Client: The target is a DUF4258 domain-containing protein.

Target sequence: MDVILTDHARFEIQRRGIEEADIVAVINRPQQRIPSLKGRTILQSKYFDKTEGKEMLLRIIGKESPKQFIVITAYKTSKVEKYWVKEAKK

Starting minibinder: MTEKEKEYAQMIKEMLEILKNGGKSPSAEKEKEYAKMIAEVPPAIIYSSVEKVLGPDYDKEETREKTSAIYAFFYQ

This is the structural model for those sequences.
Amino acid sequence: MDVILTDHARFEIQRRGIEEADIVAVINRPQQRIPSLKGRTILQSKYFDKTEGKEMLLRIIGKESPKQFIVITAYKTSKVEKYWVKEAKK
Amino acid sequence: MTEKEKEYAQMIKEMLEILKNGGKSPSAEKEKEYAKMIAEVPPAIIYSSVEKVLGPDYDKEETREKTSAIYAFFYQ
């Protein structure tokens, strides 16, 4: 599975303090996979953020295909309850 | 606020409203216009335009999330 970052996504993660390796790790083993508007896929995982000193959610939004995931954008947020799907999906 | 900054703010307002309404955009031509904007305008300017539209009561996380939602939906 190839992970491809758009130019915008690459710019964003640099500014937001998100490592490309962390993006790849979530894509390979997401805690939650959620369908989104226009056929986008959201891959997201909880993690402990050392800089913020608390649990956060890394959300990755992109275009998923059998051979690749194209990352359109990604962000981290402290608003875990806002986005976390309360019934686990596997 | 320059004429260009007013134009960006108006387009950002329109895009955020579309997202609030479940992604129902007014036309394919407007979607191309929005996609062109986010492809051509530097990301920092898009971010600051979102800040201006949301106003002083929104925090940095909300601005970040709304900016990402715009790219996630309108990117072509």
């Amino acid at each position: 599975m190839d992970v491809i970052l758009t130019d915008h996504a690459r710019f964003e993660i640099q500014r937001r303090g998100i490592e490309e390796a962390d993006i790849v790790a979530v894509i390979n083993r997401p805690q939650q996979r959620i369908p989104s508007l226009k056929g986008r896929t959201i891959l997201q995982s909880k993690y402990f953020d050392k800089t913020e000193g608390k649990e956060m959610l890394l959300r990755i939004i992109g275009k998923e295909s059998p051979k690749q995931f194209i990352v359109i954008t990604a962000y981290k947020t402290s608003k875990v309850e806002k986005y976390w799907v309360k019934e686990a999906k596997k | 606020m320059t004429e260009k900054e007013k134009e960006y703010a108006q387009m950002i307002k329109e895009m955020l409203e579309i997202l609030k309404n479940g992604g129902k955009s007014p036309s394919a031509e407007k979607e191309k216009e929005y996609a062109k904007m986010i492809a051509e305008v530097p990301p920092a300017i898009i971010y600051s335009s979102v800040e201006k539209v949301l106003g002083p009561d929104y925090d940095k996380e909300e601005t970040r999330e709304k900016t990402s939602a715009i790219y996630a939906f309108f990117y072509q």

Consultant: All structures and binding effects here are computed, not measured.

Client: The first step makes E65P and F73Y in the binder. E65 pairs with target K79 and K82 and hydrogen-bonds to T77 and Y83, while F73 lies against target L37 and K38. What happens?

Consultant: Predicted binding is unchanged, so the start remains the working design. P65 touches only target Y75, and Y73 keeps the ring contacts. Binder Y47 now reaches target F11 and E12, which may offset the lost bonds.

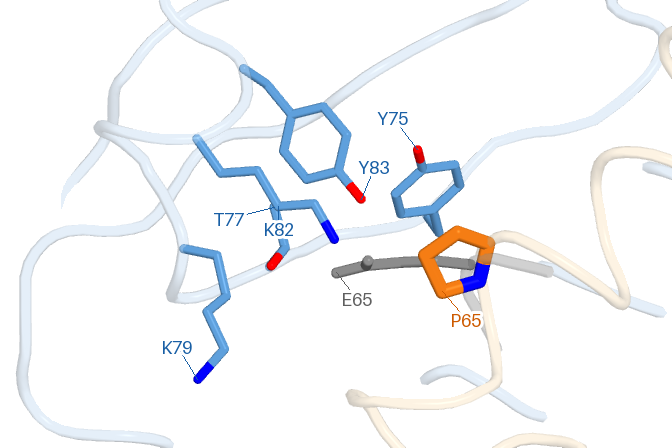
E65P beside target K79, K82 and Y83, with the old side chain gray, the new one orange and target residues blue. Here and below, any dashes link polar atoms that lie close in one sampled model; the text follows the consensus of the predictions, so the two can differ.

Client: What about E65D, S68A and F73L? Binder S68 hydrogen-bonds to target R16 and T73.

Consultant: That brings a large predicted loss. The shorter D65 loses its salt bridges, A68 has no hydroxyl to bond with, and L73 still meets target L37 and K38. Since position 65 tolerated proline, I suspect the other mutations, though none is isolated.

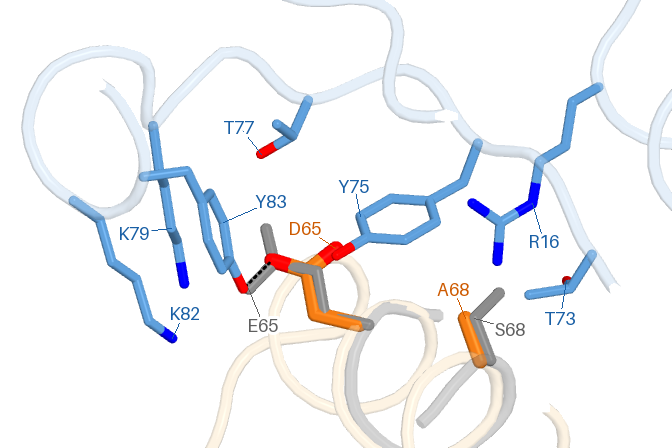
E65D and S68A near target R16, T73, K79 and K82.

Client: And S68K with Y75W? Binder Y75 rests on target T6 and I72, its backbone bonded to R40.

Consultant: The design ranks far lower, and no reliable bound arrangement emerges, so contacts cannot explain it. A long lysine may not fit where serine sat, but the tryptophan could also be responsible.

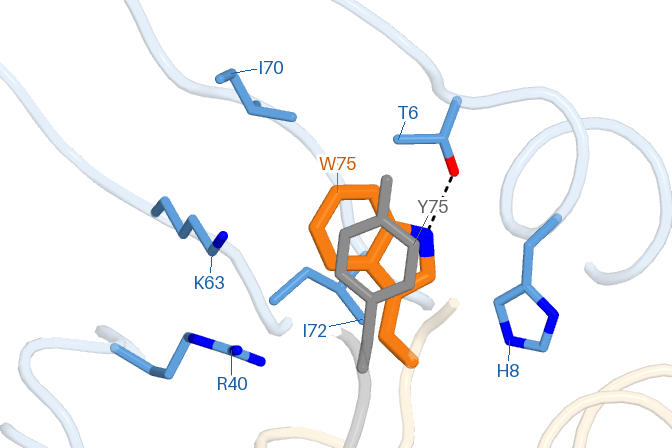
Y75W near target T6, R40 and I72.

Client: How does E61D fare alone? Binder E61 sits against target T77 and hydrogen-bonds to the side chain and backbone of S78.

Consultant: Predicted binding is reduced. D61 only grazes target K79, and binder E62 loses its salt bridges to target K79 and K82. The charge is the same, so glutamate's extra reach probably matters.

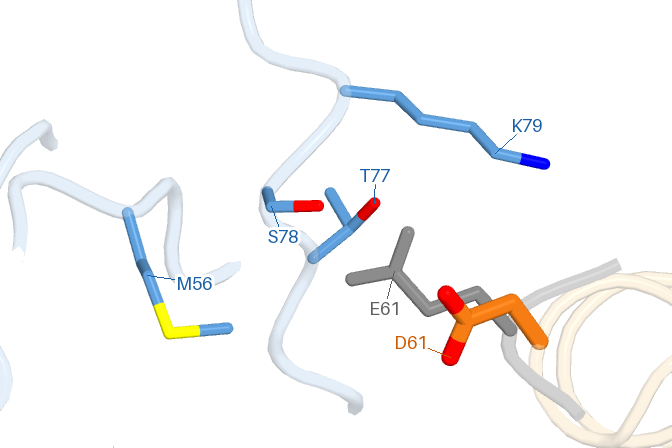
E61D beside target T77, S78 and K79.

Client: Binder Y71 leans against target H8. What does Y71D do?

Consultant: It causes a large predicted loss. D71 hydrogen-bonds to H8 but brings a negative charge close to target E12, and binder E62 again loses its salt bridges. A new bond apparently cannot repay losing the ring and adding repulsion.

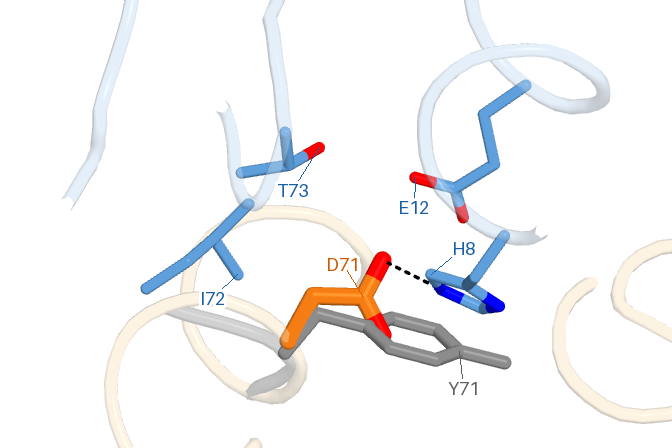
Y71D near target H8 and E12.

Client: Suppose E61D, at the target's S78 loop, comes with F73Y, beside target L37 and K38.

Consultant: The pair ranks lower. Y73 keeps the ring contacts, while D61 merely brushes the loop. This resembles E61D alone, so the shortened acid is the likely cause.

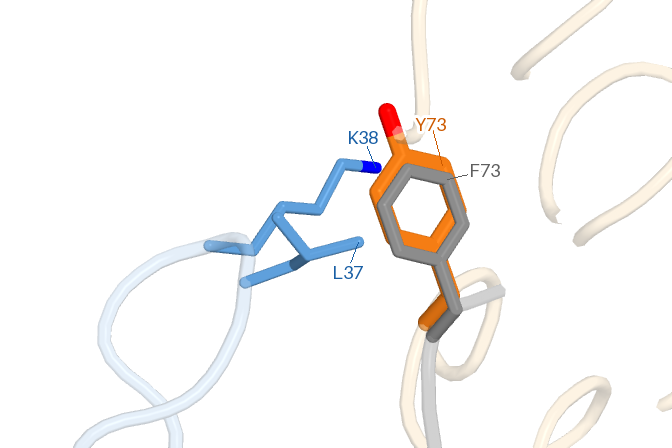
F73Y beside target L37 and K38.

Client: Then G22D with F73T? Binder G22 only skims target L37, which F73 lies against.

Consultant: Predicted binding is reduced. D22 stays peripheral, and T73 keeps a backbone bond to target K38 but loses the side-chain packing. Threonine may be too small to cover L37 and the hydrocarbon stem of K38.

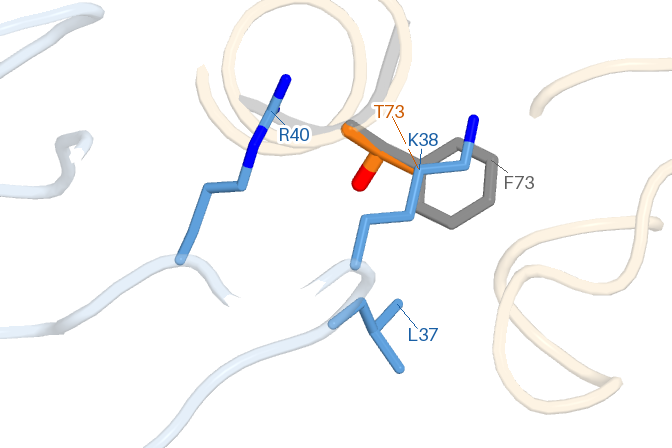
F73T near target L37, K38 and R40.

Client: What of A44L, R64E and Y75R? Binder A44 grazes target F11, R64 lies against the like-charged target R16, and binder Y75 covers target T6 and I72.

Consultant: The ranking holds level, and nothing is carried forward. L44 reaches target F11 and R15, E64 removes the repulsion, and R75 shifts to target H8 while keeping the backbone bond to R40. Gains and losses may cancel.

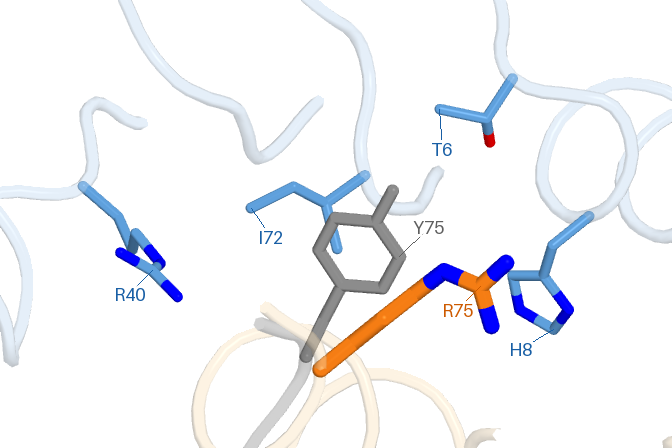
Y75R near target T6, H8, R40 and I72.

Client: And G22D by itself, at the edge of target L37?

Consultant: Predicted binding is unchanged, with D22 hardly in contact either. That points to F73T as the cause of their joint loss.

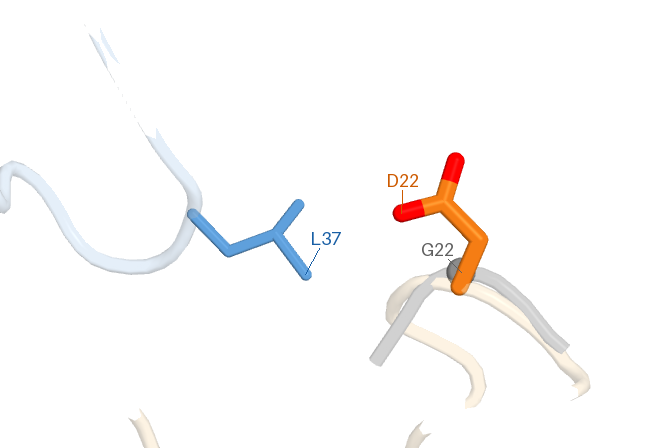
G22D near target L37.

Client: Binder P43 nestles against target H8 and F11. How does P43S do?

Consultant: It ranks higher and becomes the working design. S43 keeps both contacts and adds a hydrogen bond to H8, while binder Y47 takes over bonding to target R16 from R64 and S68. A small hydroxyl seems to suit the histidine, though removing proline may also let the helix settle differently.

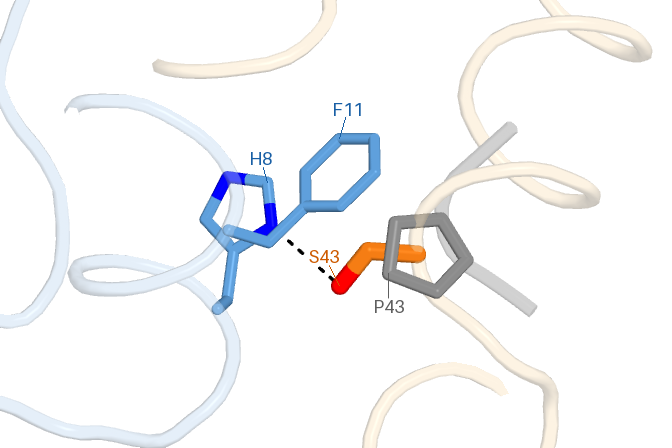
P43S beside target H8 and F11.

Client: Now Y47W, E62W and F73Y. Binder Y47 touches target R15 and R16, E62 pairs with target K79 and K82, and F73 covers target L37 and K38.

Consultant: Predicted binding is sharply reduced. W47 keeps only R15, W62 finds no lasting partner, and Y73 preserves its contacts. The tryptophans are the likelier culprits, but I cannot separate them.

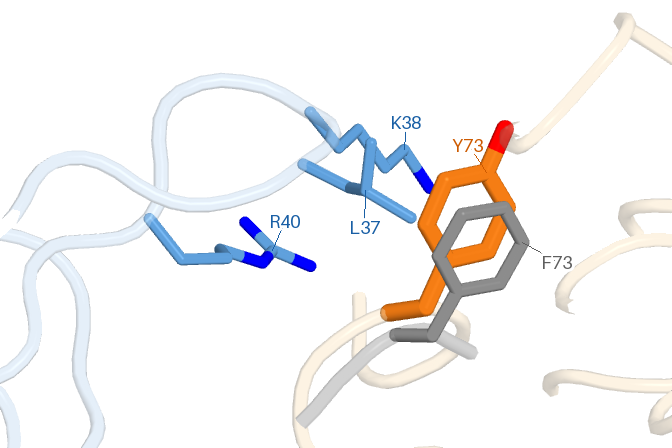
F73Y near target L37, K38 and R40.

Client: What if E62D alone shortens the acid facing target K79 and K82?

Consultant: There is no predicted gain or loss, so E62 stays. D62 keeps both salt bridges, although binder E65 loses several polar contacts. Flexible lysines can probably follow a shorter acid.

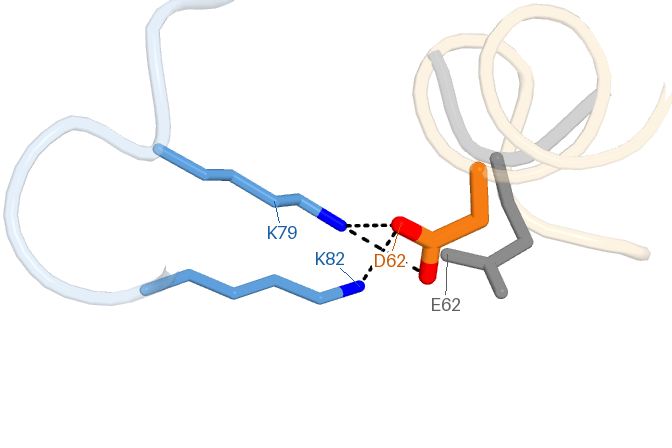
E62D beside target K79 and K82.

Client: How about K60D with R64T? Binder K60 has no lasting target contact, and R64 still crowds target R16.

Consultant: Predicted binding is improved, and both mutations join the working design. D60 forms a salt bridge with target R15, and T64 settles against target Y75. Removing positive charges near the target's arginines and adding an acid plausibly helps, though neither mutation is tested alone.

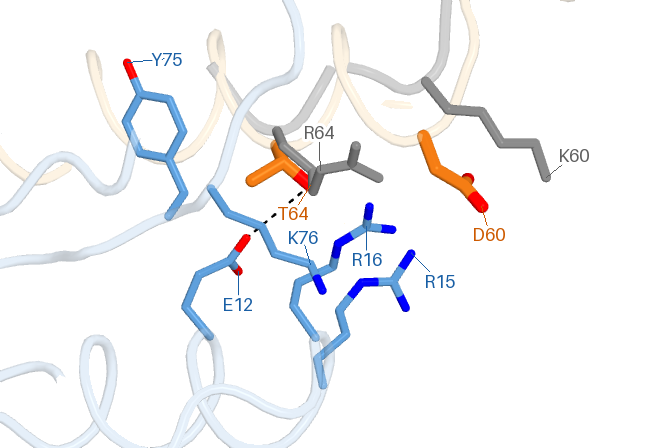
R64T and K60D near target R15, R16 and Y75.

Client: Next come D60N and F73M, at the bridge to target R15 and the ring on target L37 and K38.

Consultant: The result is a predicted loss. Neutral N60 gives up the bridge and only brushes target R16, while M73 loses L37 and the backbone bond to target R40. Either could account for it.

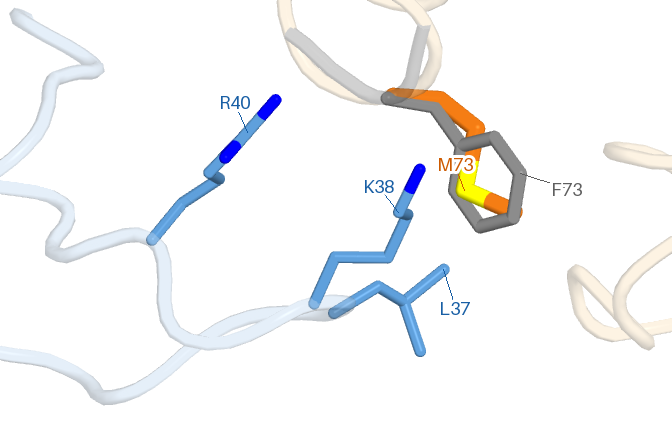
F73M near target L37, K38 and R40.

Client: And Y47R, E62Y and T63I? Binder Y47 now touches target F11 and R15, E62 pairs with target K79, and T63 has no stable contact.

Consultant: This ranks higher, and all three enter the working design. R47 keeps both contacts and forms a salt bridge with target E12, despite the nearby positive R15. Binder T64 gains a hydrogen bond to R15. Y62 only grazes K79 and I63 still has no partner, so the new bridge is a plausible but unisolated explanation.

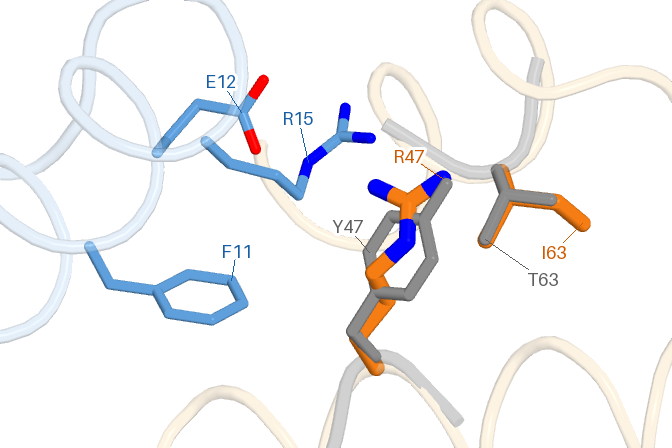
Y47R and T63I near target F11, E12 and R15.

Client: What about T64W with T67Y? Binder T64 lies against target E12 and Y75 and bonds to R15, while T67 skims target H8.

Consultant: The design ranks far lower. W64 rests on target R15 and R16, and Y67 bonds to E12 and R15, but binder S43 loses target H8 and F11. The large rings probably push that part of the binder away.

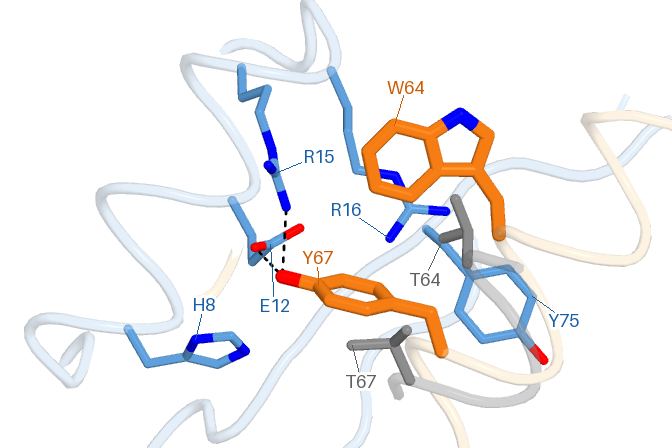
T64W and T67Y near target H8, E12, R15 and R16.

Client: Which design is best overall?

Consultant: The one carrying P43S, Y47R, K60D, E62Y, T63I and R64T. It ranks far higher than the start, and its interface is predicted with confidence.

Final sequence: MTEKEKEYAQMIKEMLEILKNGGKSPSAEKEKEYAKMIAEVPSAIIRSSVEKVLGPDYDDEYITEKTSAIYAFFYQ

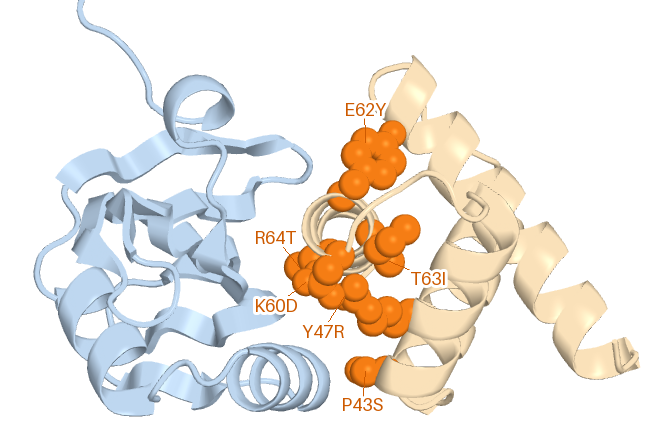
The final complex, with the target pale blue, the binder pale orange and side chains that differ from the start as orange spheres.

Client: So what does this target want from a binder?

Consultant: Along the target helix bearing H8, F11, E12, R15 and R16, the predictions favor small polar residues and matched charges. On the binder, that means serine at 43 for H8, arginine at 47 for E12, an acid at 60 for the arginines, and compact threonine at 64. Only the serine's benefit is isolated.

Elsewhere they favor binder E61, long enough to reach target S78, and aromatic rings at 71 against target H8 and at 73 against target L37 and K38. Binder S68 against target T73 also looks worth keeping, though it only changes alongside other mutations. Binder positions 62, 65 and 75 each tolerate at least one substitution despite their contacts.

They disfavor a shortened acid at 61, negative charge at 71 near target E12, and probably nonaromatic residues at 73 or added bulk around 64 and 67. Every step introducing tryptophan ranks far lower, though always with other mutations present.